Shaping a nanobody against a Paenibacillus soyae protein

The nanobody covers a largely helical surface where leucines and isoleucines lie among polar and charged side chains. This surface belongs to a tetracyclin repressor-like C-terminal domain-containing protein from Paenibacillus soyae, shown here as what may be a single domain. Every structure and outcome below is a computer prediction, and none is a laboratory measurement.

Target sequence: MPQIESSMPRFHQPLQLARNTAVEADDGYLALREDAVAAHGRFAALIQSILDKGVDNGELQPDMGTEAVASFIVSSIEGGVMSSRLTQDNKHVEFVIQHIGLVLSAYKIRD

Starting nanobody: EVQLVESGGGVVQPGGSLRLSCVASRISISLNVMAWYRQTPGNQRDWLATIIGNTLTLYADSVKGRFTVSRDNAKNTVYLQMNSLRPEDTALYYCRDGVDDYWGQGTLVTVSS

The predicted pose of the binder on its target:
Amino acid sequence: MPQIESSMPRFHQPLQLARNTAVEADDGYLALREDAVAAHGRFAALIQSILDKGVDNGELQPDMGTEAVASFIVSSIEGGVMSSRLTQDNKHVEFVIQHIGLVLSAYKIRD
Amino acid sequence: EVQLVESGGGVVQPGGSLRLSCVASRISISLNVMAWYRQTPGNQRDWLATIIGNTLTLYADSVKGRFTVSRDNAKNTVYLQMNSLRPEDTALYYCRDGVDDYWGQGTLVTVSS
Repeated sequence: MPQIESSMPRFHQPLQLARNTAVEADDGYLALREDAVAAHGRFAALIQSILDKGVDNGELQPDMGTEAVASFIVSSIEGGVMSSRLTQDNKHVEFVIQHIGLVLSAYKIRD
Repeated sequence: EVQLVESGGGVVQPGGSLRLSCVASRISISLNVMAWYRQTPGNQRDWLATIIGNTLTLYADSVKGRFTVSRDNAKNTVYLQMNSLRPEDTALYYCRDGVDDYWGQGTLVTVSS
């Protein structure tokens, strides 16, 4: 957790986009944390709305738990993107996308 | 099962544009986790872009700002708009359905003068 948060470059607001050092980010880290919580919530709501439409259309099982599945999808994408940027290797995003597909396949209404 | 058919590949000059299409059958149950990849001879397929639903897009850094993925639900089609093409974009381009893990046959893009 700490090394991930201290290295993420999207922390632009107080120090312009050219700065991302952990030392100058102590107060900025708290503000970035609050912004990250809000962004996570919007992302989760977006994914949940997609799943809810799948349920409404009869494509997904109505009792799958769209909030929980959306939370899983969002967390997985965020982790995969972070891991891919840290390692400079897109395989982590690819792994996440593949497993999102598998999870959704498990909740499809057959036929 | 899902069937995916790519089209729109061809020969284009550097700096040019192409729009690839991926027509899917039965995609209405795939929940729109669709991706584009490309492959050069002797190499693994490289992930380029993913669209989830109609609103969430993810891009590899190598194509961000030049390529755009989109979807037309009425035509059951996913697009890859490729702008500012470079010779290194020459490849066989595939679409992929991430839900059922199906791949298309690919469409060839050649960027050369």

Residues are numbered sequentially along each chain, without an antibody numbering scheme. Replacements are always in the binder, mainly in its recognition loops, CDR1 to CDR3. Each candidate is compared with the parent sequence, the best design so far.

The first candidate is Leu58→Trp/Val99→Leu. Leu58 in CDR2 rests on target Ile77, and Val99 in CDR3 on target Leu104 and Ser105. The thing to know about this pair is that it weakens the predicted interaction. No reliable binding pose emerges. Both side chains grow, so crowding at either site is a possible cause.

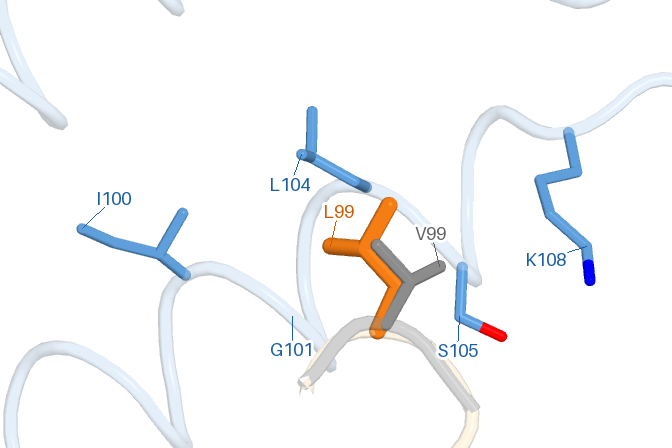
Val99→Leu, overlaid on the parent's pose near target Leu104, Ser105 and Lys108, with the old side chain gray, the new one orange and target residues blue. Here and below, any dashes link polar atoms that lie close in one sampled model; the text follows the consensus of the predictions, so the two can differ.

Ser28→Met/Leu58→Val changes a CDR1 serine that grazes target Glu59 and shortens the leucine on target Ile77. For this variant, the computed affinity declines. Its placement is uncertain. Valine may fall short of Ile77, although the methionine could also be responsible.

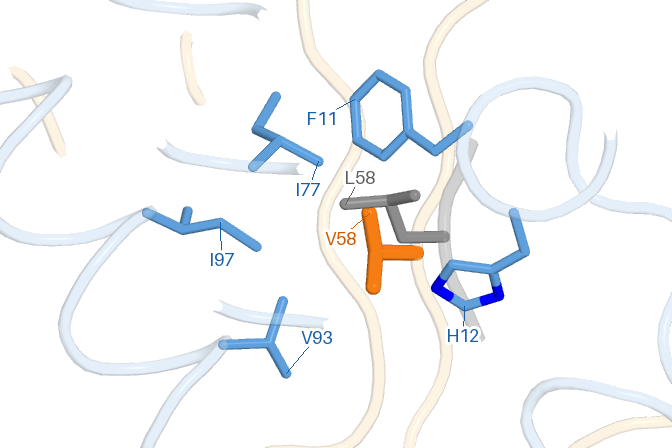
Leu58→Val near target Ile77, Val93 and Ile97.

Ser28→Asp/Val99→Thr alters the same serine beside target Glu59 and the valine on target Leu104 and Ser105. By the model's reckoning, this variant is a weaker binder than the parent sequence. It has no well-defined pose. Aspartate could repel Glu59, while threonine, though shaped like valine, brings a hydroxyl to a partly nonpolar contact.

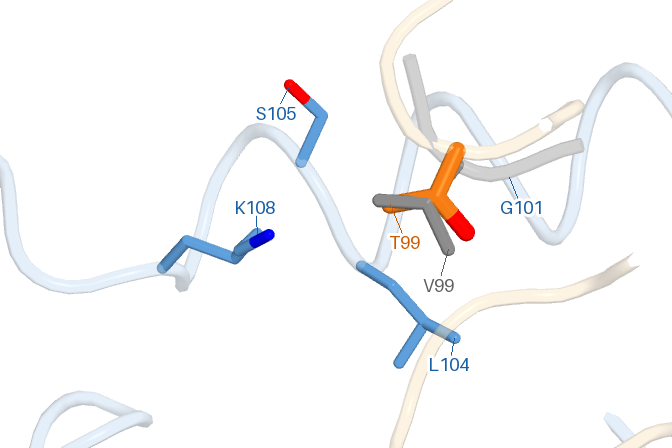
Val99→Thr near target Leu104, Ser105 and Lys108.

In Leu58→Asp/Gly98→Ala, the leucine on target Ile77 changes along with a CDR3 glycine that skims target Gln98, Gly101 and Leu102. The pair leaves the binder's predicted hold looser, and the complex cannot be placed with confidence. Burying a carboxylate against isoleucine is usually costly, which makes the aspartate the likelier cause.

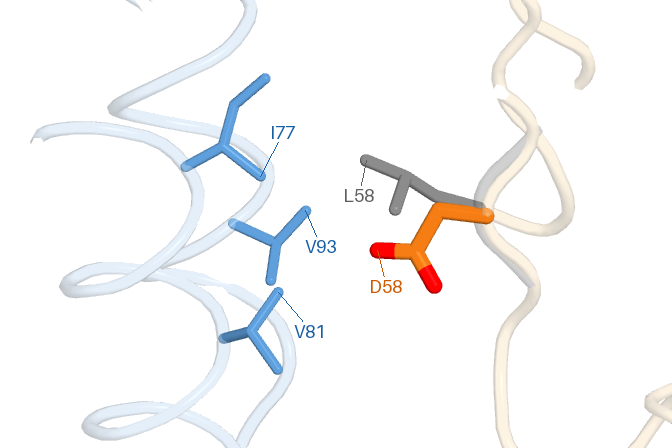
Leu58→Asp, overlaid on the parent's pose near target Ile77, Val81 and Val93.

Leu31→Lys/Leu56→Val involves two hydrophobic contacts: Leu31 in CDR1 lies on target Leu60 and Leu104, and Leu56 in CDR2 on target Phe43 and Ile47. Note that this combination weakens the modelled affinity. Again no dependable pose results. Lysine may be poorly suited to a site between leucines, but its effect is mixed with that of the shorter valine.

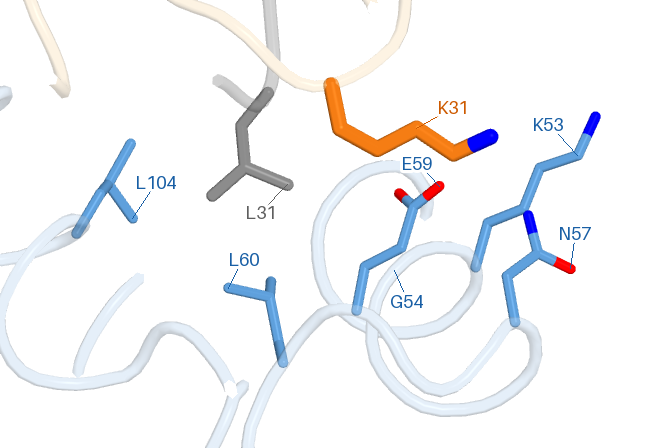
Leu31→Lys near target Glu59, Leu60 and Leu104.

Gly98→His/Asp100→Asn lies wholly in CDR3, where the glycine has only glancing contacts and the aspartate forms a salt bridge with target Lys108. The pair is predicted to strengthen the interaction greatly, and it becomes the parent sequence. The binder shifts, His98 packs against target Ile97, and Asn100 hydrogen-bonds to Lys108. The ring plausibly fills space that glycine leaves empty, while the amide keeps a polar link without needing a charge. Neither replacement can be credited alone.

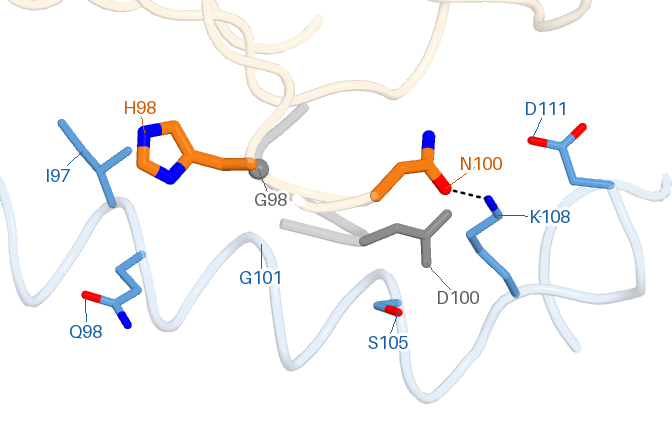
Gly98→His/Asp100→Asn near target Ile97, Gln98 and Lys108.

Thr50→Lys/Tyr59→Phe changes two CDR2 residues, a threonine on target Ile97 and a tyrosine that brushes target Ser7 and Met8. For this variant, the predicted affinity declines sharply. No trustworthy pose is found. A long, charged lysine on Ile97 seems more disruptive than the loss of a peripheral hydroxyl, though the two are not separated.

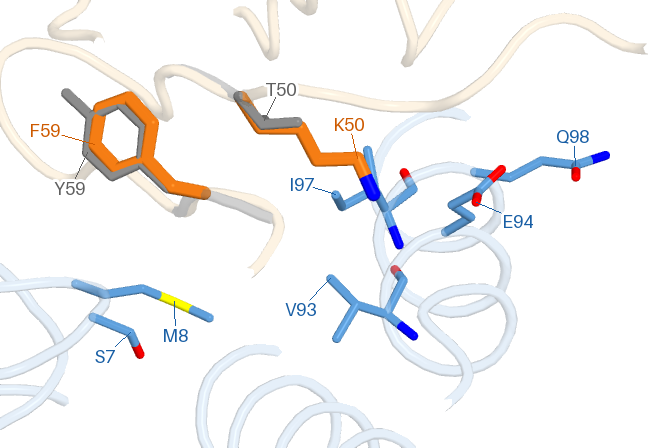
Thr50→Lys/Tyr59→Phe, overlaid on the parent's pose near target Ile97, Ser7 and Met8.

Leu56→Val/Thr57→Lys also falls in CDR2. In the current parent, Leu56 contacts target Phe11, Phe43 and Ile47, and Thr57 just reaches Phe11. By the model's reckoning, the variant binds about as well as the parent sequence, which is retained. In a shifted pose, Val56 keeps the leucine's partners and adds target Leu46, while Lys57 meets target Glu5 and binder Lys64 meets target Gln3. Valine is thus tolerated here, which casts more suspicion on Lys31 in the earlier pairing.

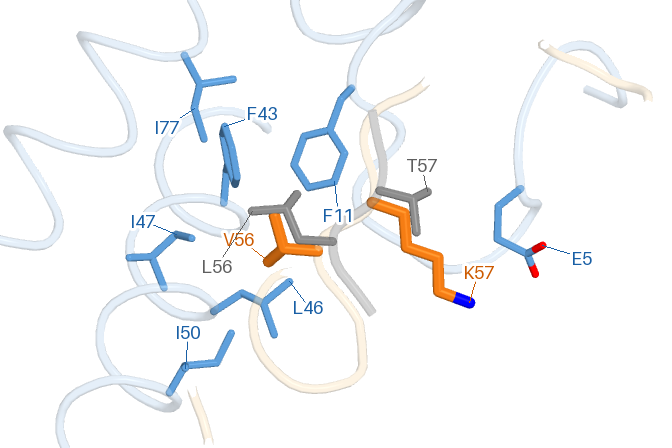
Leu56→Val/Thr57→Lys near target Glu5, Phe43, Leu46 and Ile47.

Leu31→Phe/Thr57→Val replaces a leucine now lying against target Ile50, Gly54, Glu59 and Leu60, together with the threonine at the edge of target Phe11. It leaves the computed hold about as it was, and the parent stays. The pose moves so that Phe31 gains target Leu104 but gives up Ile50, and Val57 makes no lasting contact. One hydrophobic contact appears simply to be traded for another.

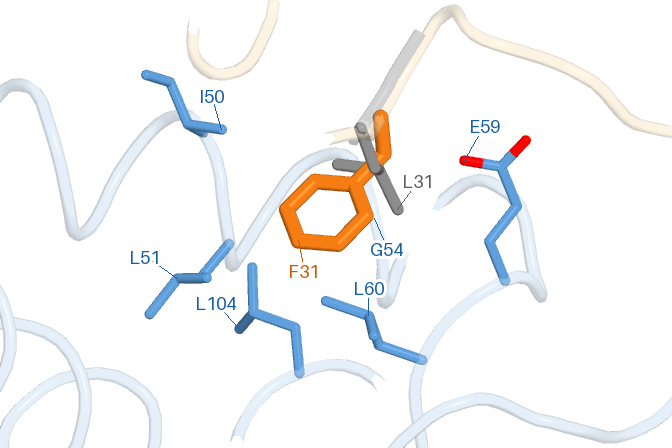
Leu31→Phe near target Ile50, Glu59, Leu60 and Leu104.

Leu31→Trp/Thr57→His starts from the same leucine and threonine, with the same contacts. Note that this pair improves the predicted affinity, so it is carried forward as the parent sequence. With the binder repositioned, Trp31 packs against target Glu59, Leu60, Leu104 and Lys108. It also hydrogen-bonds to Glu59, while binder Ser30 loses its bond to that residue. His57 has no persistent partner, so the likelier contributor is tryptophan, which combines a broad ring with a hydrogen-bond donor.

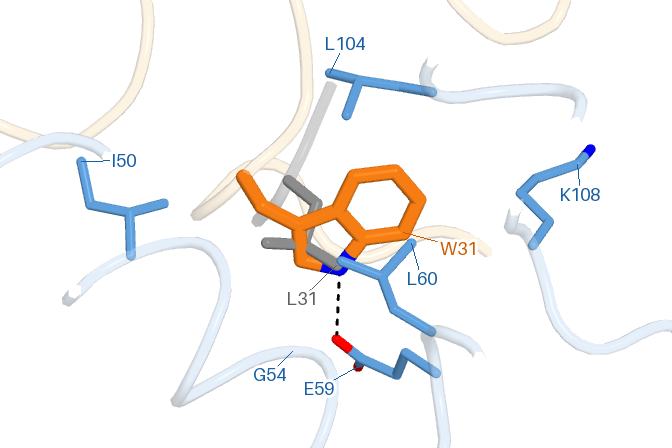
Leu31→Trp near target Glu59, Leu60, Leu104 and Lys108.

Trp31→Phe/Leu58→Ile changes that tryptophan and the leucine now bridging target Ile77 and Ile97. The thing to know about this candidate is that it greatly weakens the modelled interaction. Phe31 keeps only Glu59 and Leu60 and has no hydrogen bond, while Ile58 keeps only Ile77. Binder Val99 also loses target Lys108, and a new salt bridge from binder Asp61 to target Arg85 does not compensate. Both new side chains seem to lack the reach of those they replace.

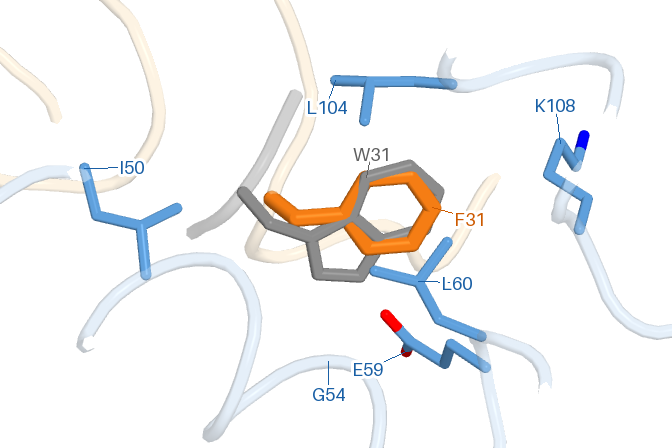
Trp31→Phe near target Glu59, Leu60, Leu104 and Lys108.

Ser28→Ile/Leu56→Tyr alters the serine on the fringe of target Glu59 and the leucine that now sits on target Phe43 and Ile77. For this variant, the predicted affinity holds roughly steady, and the parent is kept. Ile28 finds no stable partner, but Tyr56 adds target Leu46 and Ile47, and binder Ile29 and Ser30 engage Glu59. Meanwhile, binder Trp47 loses target Ile97, and Val99 loses target Leu104 and its backbone hydrogen bond to Ser105. Gains and losses apparently cancel.

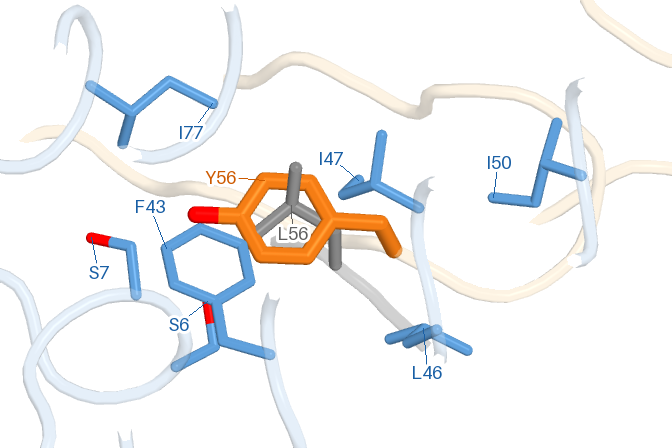
Leu56→Tyr near target Phe43, Leu46, Ile47 and Ile77.

Trp31→Phe/His98→Gly replaces the tryptophan bonded to target Glu59 and the histidine on target Ile97. By the model's reckoning, the variant is a far weaker binder than the parent sequence. It yields no convincing pose. The result is consistent with a role for both rings, without showing which matters more.

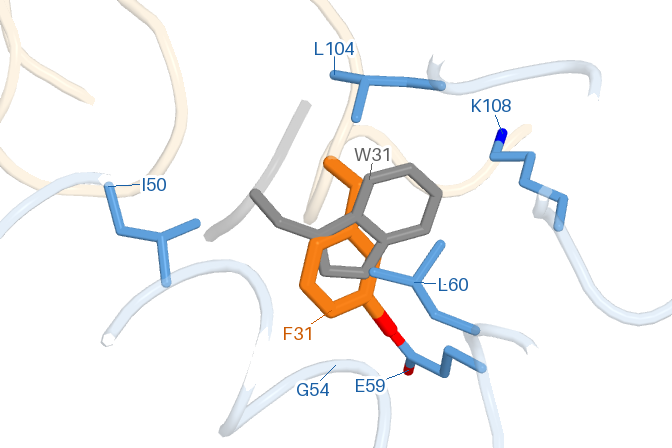
Trp31→Phe near target Ile50, Glu59, Leu60 and Leu104.

Gly53→Arg/Leu56→Ile changes a CDR2 glycine in light contact with target Ile50 and the leucine on target Phe43 and Ile77. It leaves the predicted hold much looser. Arg53 packs on Ile50, and Ile56 touches only target Ile47. As the pose shifts, Trp31 moves toward target Ile50, Leu51 and Gly54, both Trp31 and Val99 lose target Leu104, and the backbone bond to target Ser105 disappears. Since position 56 accepts valine and tyrosine, the bulky arginine may be what displaces the binder.

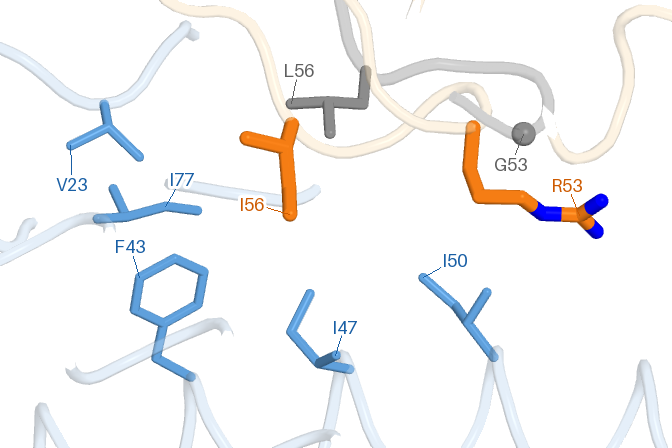
Gly53→Arg/Leu56→Ile near target Phe43, Ile47, Ile50 and Ile77.

His98→Leu/Val99→Thr acts on the histidine against target Ile97 and on the valine, which packs against target Leu104, Ser105 and Lys108 and bonds to Ser105 through its backbone. Note that this pair severely weakens the computed affinity. Leu98 contacts target Ile97 and Gln98, but Thr99 retains only its packing on Ser105. In the altered pose, Trp31 leaves Leu104 for target Ile50 and Gly54, Leu58 loses Ile97, and binder Asn32 replaces Asn100 in bonding to Lys108. A less hydrophobic residue at 99 may unseat the loop, though the loss of histidine could contribute.

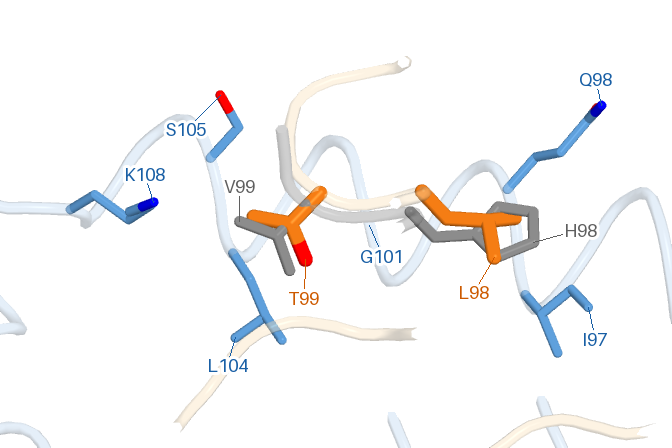
His98→Leu/Val99→Thr near target Ile97, Gln98, Leu104 and Ser105.

Trp31→Tyr/Leu56→Asp exchanges the tryptophan spanning target Glu59, Leu60, Leu104 and Lys108, and the leucine on target Phe43 and Ile77. The thing to know here is that the predicted interaction becomes far weaker. The pose is unresolved. Aspartate would put a charge in a hydrophobic patch, and tyrosine may not reproduce tryptophan's bonding geometry.

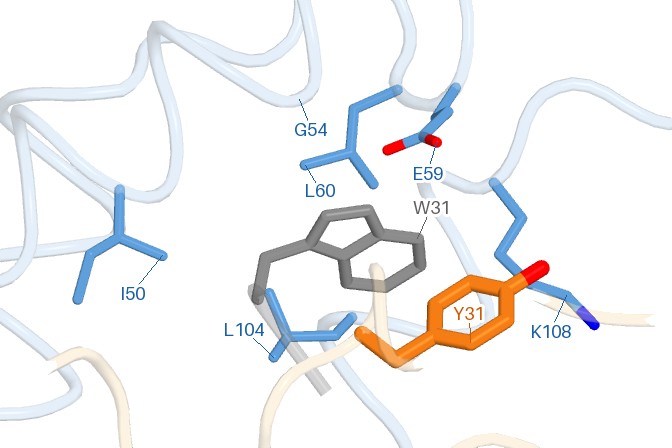
Trp31→Tyr, overlaid on the parent's pose near target Glu59, Leu60, Leu104 and Lys108.

The best design overall carries Leu31→Trp/Thr57→His/Gly98→His/Asp100→Asn. It is predicted to bind far better than the starting nanobody, with a confidently modelled interface.

Final sequence: EVQLVESGGGVVQPGGSLRLSCVASRISISWNVMAWYRQTPGNQRDWLATIIGNTLHLYADSVKGRFTVSRDNAKNTVYLQMNSLRPEDTALYYCRDHVNDYWGQGTLVTVSS

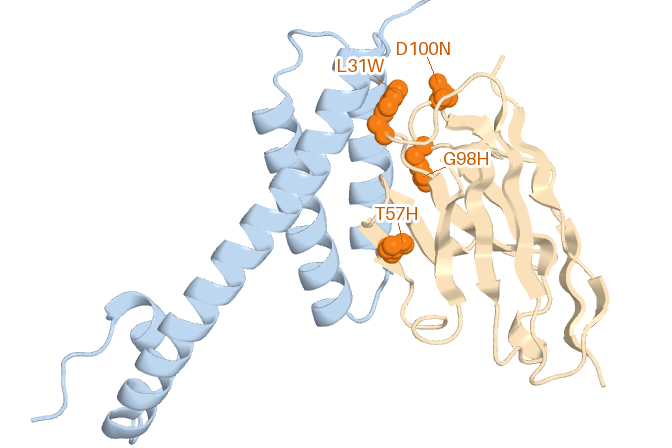
The whole final complex, with the target pale blue, the binder pale orange and the side chains that differ from the start as orange spheres.

The predictions favor a binder that covers this target's hydrophobic patches and hydrogen-bonds at their edges, although paired replacements leave individual contributions uncertain. At binder position 31 they favor tryptophan, reaching target Leu60 and Leu104 while bonding to Glu59. In CDR3 they favor His98 on target Ile97, a compact, nonpolar Val99 on Leu104 with a backbone bond to Ser105, and a neutral, polar Asn100 beside Lys108. Target Ile97 is also covered by the binder's framework Trp47, small Thr50 and Leu58, the last of which extends to Ile77. Position 56, facing target Phe43, accepts hydrophobic side chains of several sizes, while positions 28 and 57 offer little steady contact.

The predictions argue against charges at binder positions 31, 50, 56 and 58, a bulky arginine at 53, and giving up Leu58 or Val99. Binder Lys64 remains close to the like charge of target Arg85, a possible liability that is untested. New contacts bring no predicted gain in these candidates when they come at the expense of those around target Leu104 and Ser105.